Minibinder variants against the regulatory protein GemA

The starting design was a 78-residue minibinder against the regulatory protein GemA from Pseudomonadota. All structures and binding outcomes here are computational estimates, and none has been measured.

Target sequence: MPSDRQHLIRLIHVAKRDLVMDDDTYRSILLQVGRKASAADLTVPELERVLEHLKRCGFKVRSNKDARRQADDEQSKMIRGLWLELAECAVVHNASEAALAAFVKRMTGVDALQWLSVAQASRIIEHLKKWRNRTAEVA

Starting binder: PTLFEQFYAFAGLFDQAYSREDYKLAARYGKQAFAVGEKIGRSLFNKGDDDLTDEDYSFMYALAQNAELWDKIVEKYN

The predicted pose of the binder on its target:
Amino acid sequence: MPSDRQHLIRLIHVAKRDLVMDDDTYRSILLQVGRKASAADLTVPELERVLEHLKRCGFKVRSNKDARRQADDEQSKMIRGLWLELAECAVVHNASEAALAAFVKRMTGVDALQWLSVAQASRIIEHLKKWRNRTAEVA
Amino acid sequence: PTLFEQFYAFAGLFDQAYSREDYKLAARYGKQAFAVGEKIGRSLFNKGDDDLTDEDYSFMYALAQNAELWDKIVEKYN
Repeated sequence: MPSDRQHLIRLIHVAKRDLVMDDDTYRSILLQVGRKASAADLTVPELERVLEHLKRCGFKVRSNKDARRQADDEQSKMIRGLWLELAECAVVHNASEAALAAFVKRMTGVDALQWLSVAQASRIIEHLKKWRNRTAEVA
Repeated sequence: PTLFEQFYAFAGLFDQAYSREDYKLAARYGKQAFAVGEKIGRSLFNKGDDDLTDEDYSFMYALAQNAELWDKIVEKYN
């Protein structure tokens, strides 16, 4: 699809801007990683390599769909991290994904973390944070 | 009896049946504990995090300890 190539080129230009990258550094990355002097001349695989390099430099992808998916992934990682902290404090004895999913299902009615709405996930995060903090105060 | 009292009663009955390896009976008590626990959990989930009571935390603790095992037993034997 032509939109895929154009999307990658747009992301690379956004990354240059967001990283406050001067033109010399940007051109060097295109040549070194992508093998061409202009992003318009890169193939899709070359554009992907350049974009992955810019992500390692700190660029965060921000399309509406990708931003929402990335926000969902970050909330899920936070939920899992808080669950592991609770397991380390012996508040929960089973740190497994199955135990977490079973807990979340009974709290929310949602069978899997990936199906939580942003609002549901935020509410779980705040309850787990409060639980962790209460446990830390007792310790 | 309160929902919490019902929940803990079914949880205790699950434990007794499970310890005797009566897994069909344990599965029935697990289903009942979950039915009550879902009501408690949904109510708790809708509270602000500063409104959680000590009983809410006790429920979350009990659920976290037991829900995976109850799921396994209920799925396998009922």

In the starting model, the binder's third helix laid Y57, M60, L63, A64 and A67 across a largely hydrophobic target surface that included W83, V92, A102, F103 and W131. The end of its second helix placed L44 and F45 against target M107, and the connecting loop passed target E126 and H127. Salt bridges joined binder E38 and D71 to target R106, binder D50 to target K130, and binder D54 to target R134. Each step mutated the running best binder, initially this design.

Step 1 changed F to V at position 45, where the ring rested against target M107, T108, Q120, R123 and I124. The modelled interaction got weaker. Valine reached only M107 and R123 of that patch and lost a backbone hydrogen bond to target H127, which suggested that it was too small for the site.

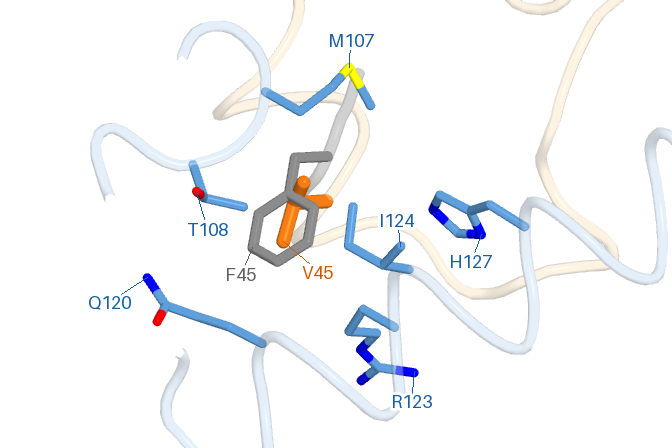
F to V at position 45, with the old side chain gray, the new one orange, and target M107, T108, Q120, R123, I124 and H127 blue. Only one of the repeated predictions is pictured each time, with dashes for its possible hydrogen bonds; a bond that most other predictions lack is treated as absent in the text.

Step 2 changed A to L at position 64, a third-helix residue nestled against target W83, V92 and F103. The calculation strongly disfavored it. No reliable binding arrangement emerged, probably because a space suited to a methyl group could not take leucine.

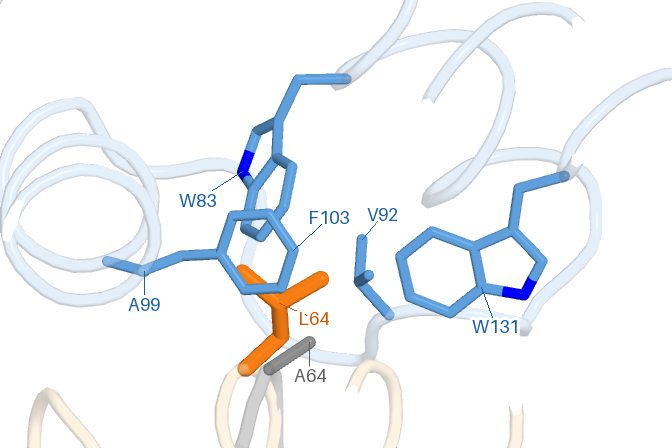
A to L at position 64, overlaid on the earlier pose near target W83, V92 and F103.

Step 3 changed D to K at position 49 in the loop, where aspartate lay against the similarly charged target E126. The modelled interaction became much weaker, and the binder could not be placed with confidence. Reversing the charge may have traded one repulsion for another, since target K129 and K130 were also nearby.

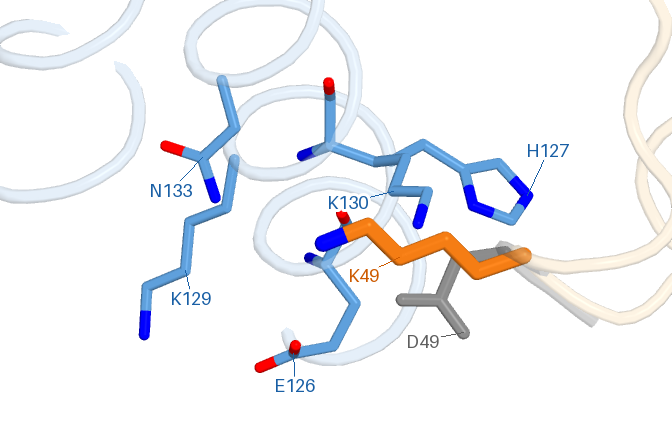
D to K at position 49, overlaid on the earlier pose near target E126, K129 and K130.

Step 4 changed Q to D at position 65 in the third helix. Glutamine had touched target V92 and H93, with hydrogen bonds to the H93 side chain and the backbone of target V91 and H93. The mutation was favored by the calculation and entered the running best. Aspartate kept only a hydrogen bond to target H93, while binder L52 gained contact with target H127 and binder Y61 with target W131. The shorter side chain may have let the binder settle closer.

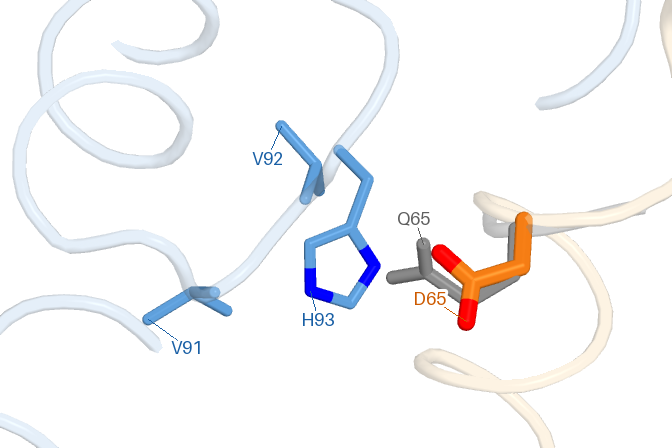
Q to D at position 65, beside target V91, V92 and H93.

Step 5 changed R to E at position 42, a second-helix residue that only grazed target R106 and M107 in the running best. This was disfavored by the calculation. Glutamate found no consistent partner, and packing was lost between binder E38 and target R106 and between binder F45 and target M107. The cost seemed indirect, perhaps arising from repulsion with binder E38 one turn away.

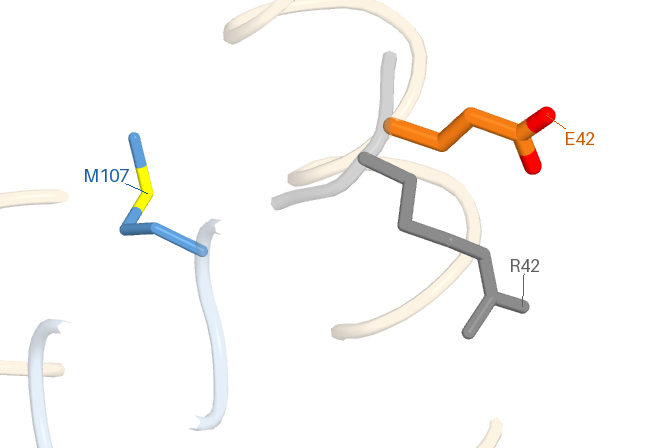
R to E at position 42, near target M107.

Step 6 changed M to F at position 60, where the third helix met target F103 and W131. The modelled interaction weakened sharply. Phenylalanine kept both partners and added target M107, but binder L44 lost M107 and binder L52 lost target H127. Despite some gains elsewhere, the rigid ring may have disturbed packing that flexible methionine allowed, although the contacts did not explain so large a drop.

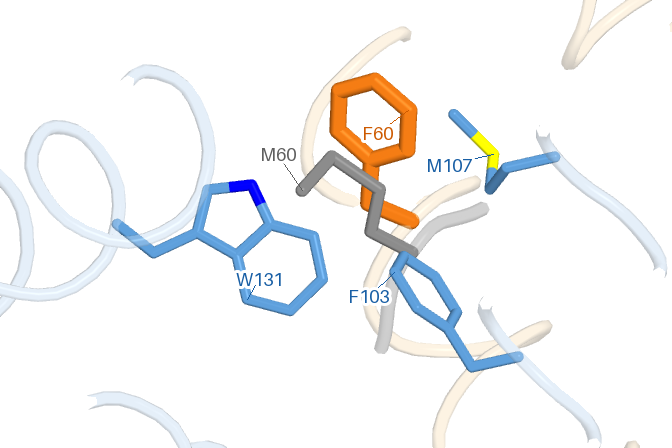
M to F at position 60, among target F103, M107 and W131.

Step 7 combined Y to Q at position 61 with A to Y at position 67, both in the third helix. The tyrosine had touched target V91 and W131, and the alanine target A102. The pair was heavily disfavored by the calculation. The binder adopted a different pose, with its Q61 against target V14 and R62 and its Y67 against target P2, D4 and H7. Lost aromatic packing, added bulk or both could have displaced it.

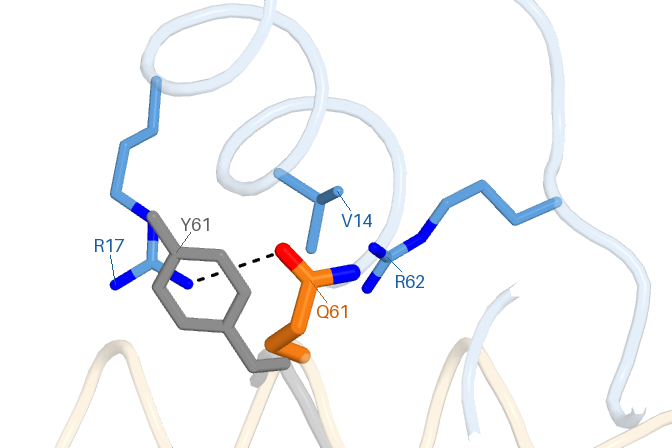
Y to Q at position 61, with the old binder overlaid on the new pose near target V14, R17 and R62.

Step 8 changed L to R at position 63, a third-helix residue lying against target F103 and R106. The calculation strongly disfavored the variant and gave it no dependable pose. Arginine likely spoiled a hydrophobic contact while bringing positive charge next to target R106.

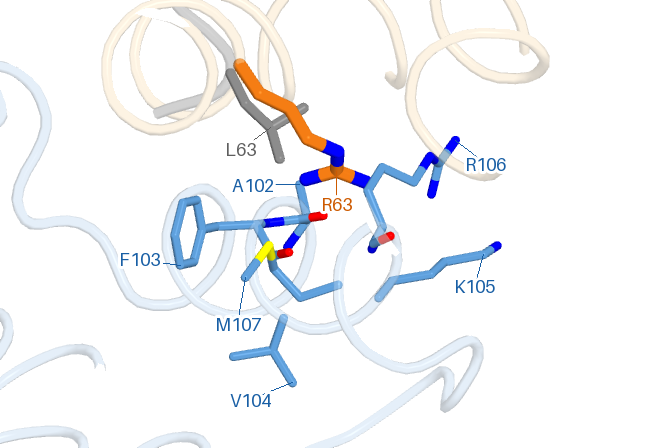
L to R at position 63, overlaid on the earlier pose near target F103 and R106.

Step 9 paired L to Q at position 44 with E to Y at position 68. The leucine had touched target M107, while the glutamate, in the third helix, had hydrogen-bonded to target N94 and S96 and touched target A98 and A99. A weaker modelled interaction resulted. Glutamine contacted target M107 and H127, though binder F45 lost M107. Tyrosine retained the packing but neither hydrogen bond, a plausible cost that could not be separated from the other mutation.

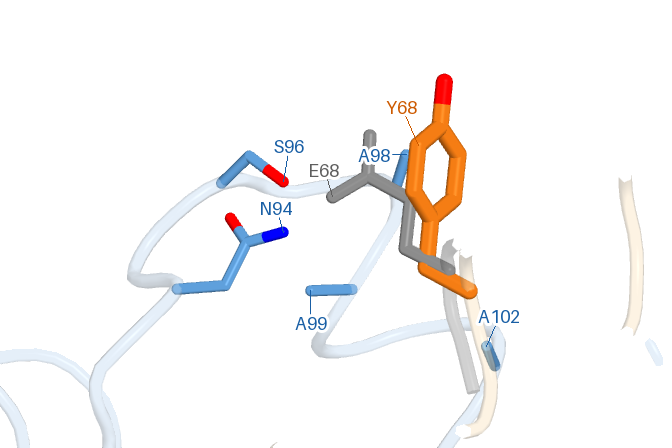
E to Y at position 68, near target N94, S96, A98 and A99.

Step 10 made two second-helix mutations, F to Q at position 34 and F to W at position 45. The first ring had leaned on target R106, and the second on target M107, T108, Q120, R123 and I124. The calculation disfavored the combination. Glutamine still touched target R106, but tryptophan lay against target A119, Q120 and R123, leaving the rest of the patch. The larger ring may have fitted poorly, though neither mutation was tested alone.

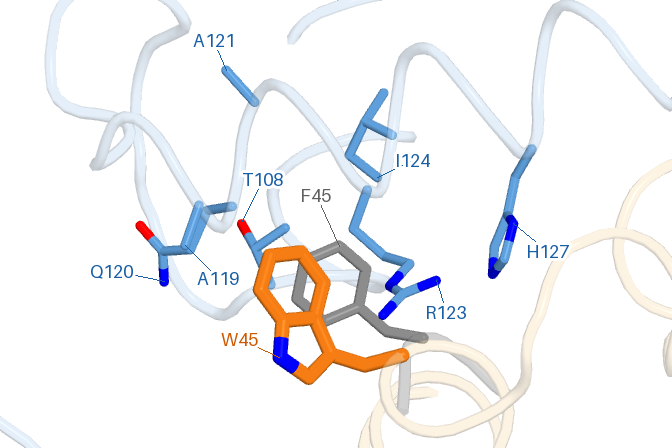
F to W at position 45, near target T108, A119, Q120, R123 and I124.

Step 11 repeated A to L at position 64, now with binder D65 present and the alanine still against target W83, V92 and F103. The modelled interaction again became much weaker, with no trustworthy pose. This strengthened the inference that the site had little spare room.

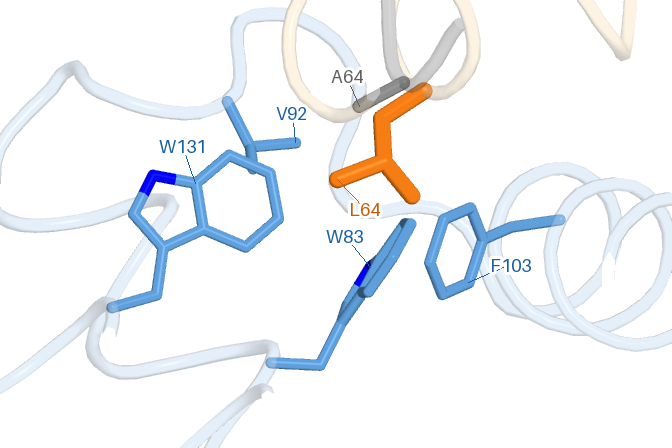
A to L at position 64, with target W83, V92, F103 and W131.

Step 12 changed F to N at position 34, where the ring rested on target R106. The modelled interaction got stronger, and the variant became the running best. Asparagine kept that contact and added a hydrogen bond to the arginine. This polar pairing apparently outweighed the loss of the binder's E38 salt bridge and of its L44 and L52 contacts with target H127. The longer glutamine in step 10 had made no such bond.

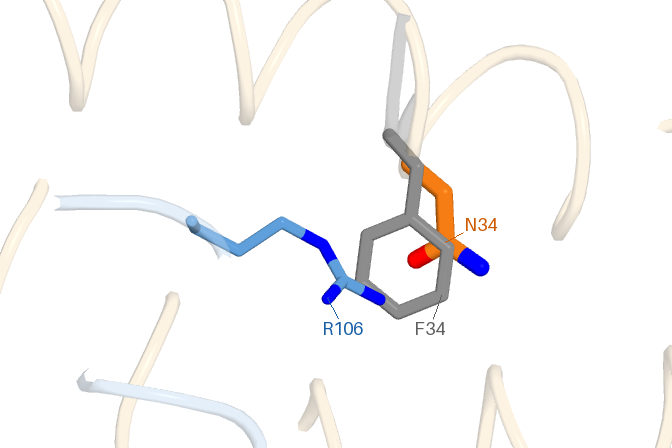
F to N at position 34, beside target R106.

Step 13 changed D to G at position 71, a third-helix residue salt-bridged to target R106. The mutation was disfavored by the calculation. Glycine made no lasting contact, and gains elsewhere with target M107 and H127 did not compensate. The missing charge pair was the likely cause, possibly compounded by glycine's tendency to loosen helices.

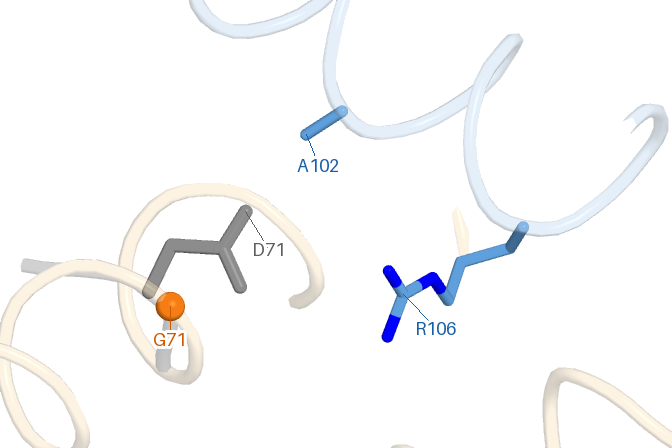
D to G at position 71, near target A102 and R106.

Step 14 changed A to W at position 67, whose methyl group faced target A102. The modelled interaction was far weaker, and the binder's placement became uncertain. The two helices probably ran too close together to admit a large ring, which was also consistent with the tyrosine in step 7.

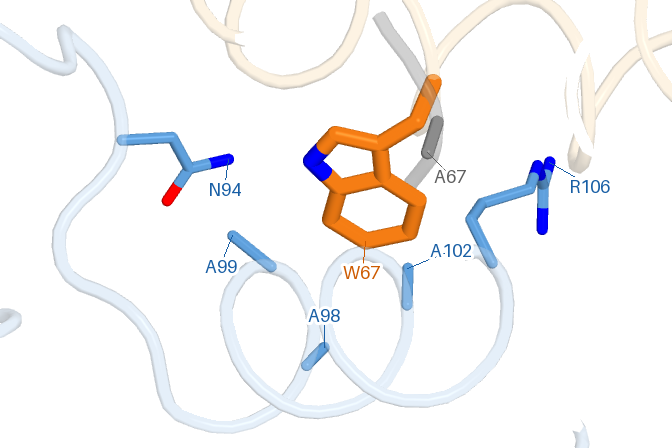
A to W at position 67, near target A98, A99, A102 and R106.

Step 15 combined L to V at position 44 with D to A at position 49. The leucine had touched target M107, and the aspartate target E126 and K130. The calculation favored the pair, and both passed into the running best. Valine kept target M107 and regained a backbone hydrogen bond to target H127 as binder F45 lost its own. Alanine lay against target E126, H127 and K130, and binder L52 returned to H127. A neutral residue plausibly avoided repulsion from either charged neighbor, unlike aspartate or lysine, but the share due to each mutation was unknown.

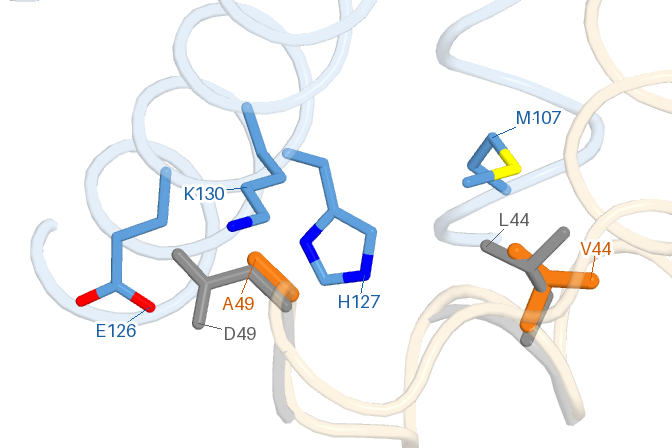
D to A at position 49 and L to V at position 44, with target M107, E126, H127 and K130.

Step 16 combined D to F at position 65 with A to Q at position 67. The aspartate had hydrogen-bonded to target H93, and the alanine had touched target A102. This variant was strongly disfavored by the calculation and had no well-defined pose. Losing the hydrogen bond, crowding target A102 or both may have been responsible.

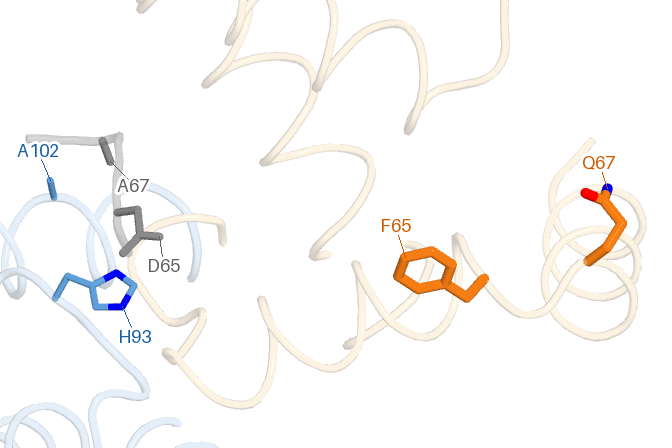
D to F at position 65 and A to Q at position 67, overlaid on the earlier pose near target H93 and A102.

The best design overall came from step 15 and carried F to N at position 34, L to V at position 44, D to A at position 49 and Q to D at position 65. Its interface was confidently predicted, and its modelled interaction was much stronger than that of the starting design.

Final binder: PTLFEQFYAFAGLFDQAYSREDYKLAARYGKQANAVGEKIGRSVFNKGADDLTDEDYSFMYALADNAELWDKIVEKYN

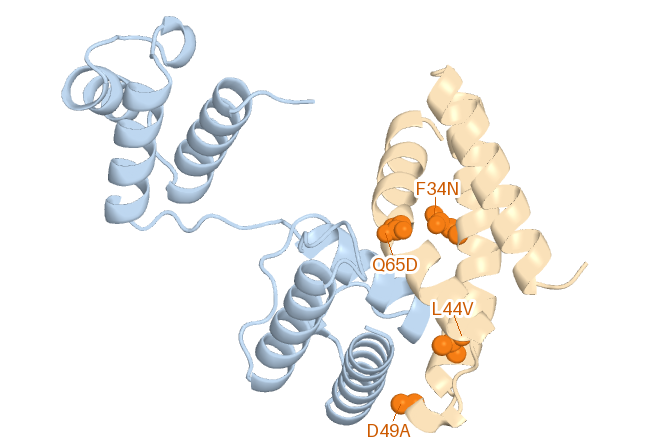
The whole final complex, with the target pale blue, the binder pale orange and side chains that differ from the start as orange spheres.

Against GemA, the predictions favor a closely fitted hydrophobic core. This means alanine at binder positions 64 and 67, leucine at 63 and flexible methionine at 60 against target F103, and phenylalanine at 45 spanning target M107 and I124. Around that core, they favor short polar side chains: asparagine at 34 and aspartate at 71 for target R106, and aspartate at 65 for target H93. Alanine at 49, valine at 44, tyrosine at 61 and glutamate at 68 are supported only by paired mutations. The predictions argue against added bulk at 60, 64 or 67, a small side chain at 45, positive charge at 49 or 63, glutamate at 42 and glycine at 71.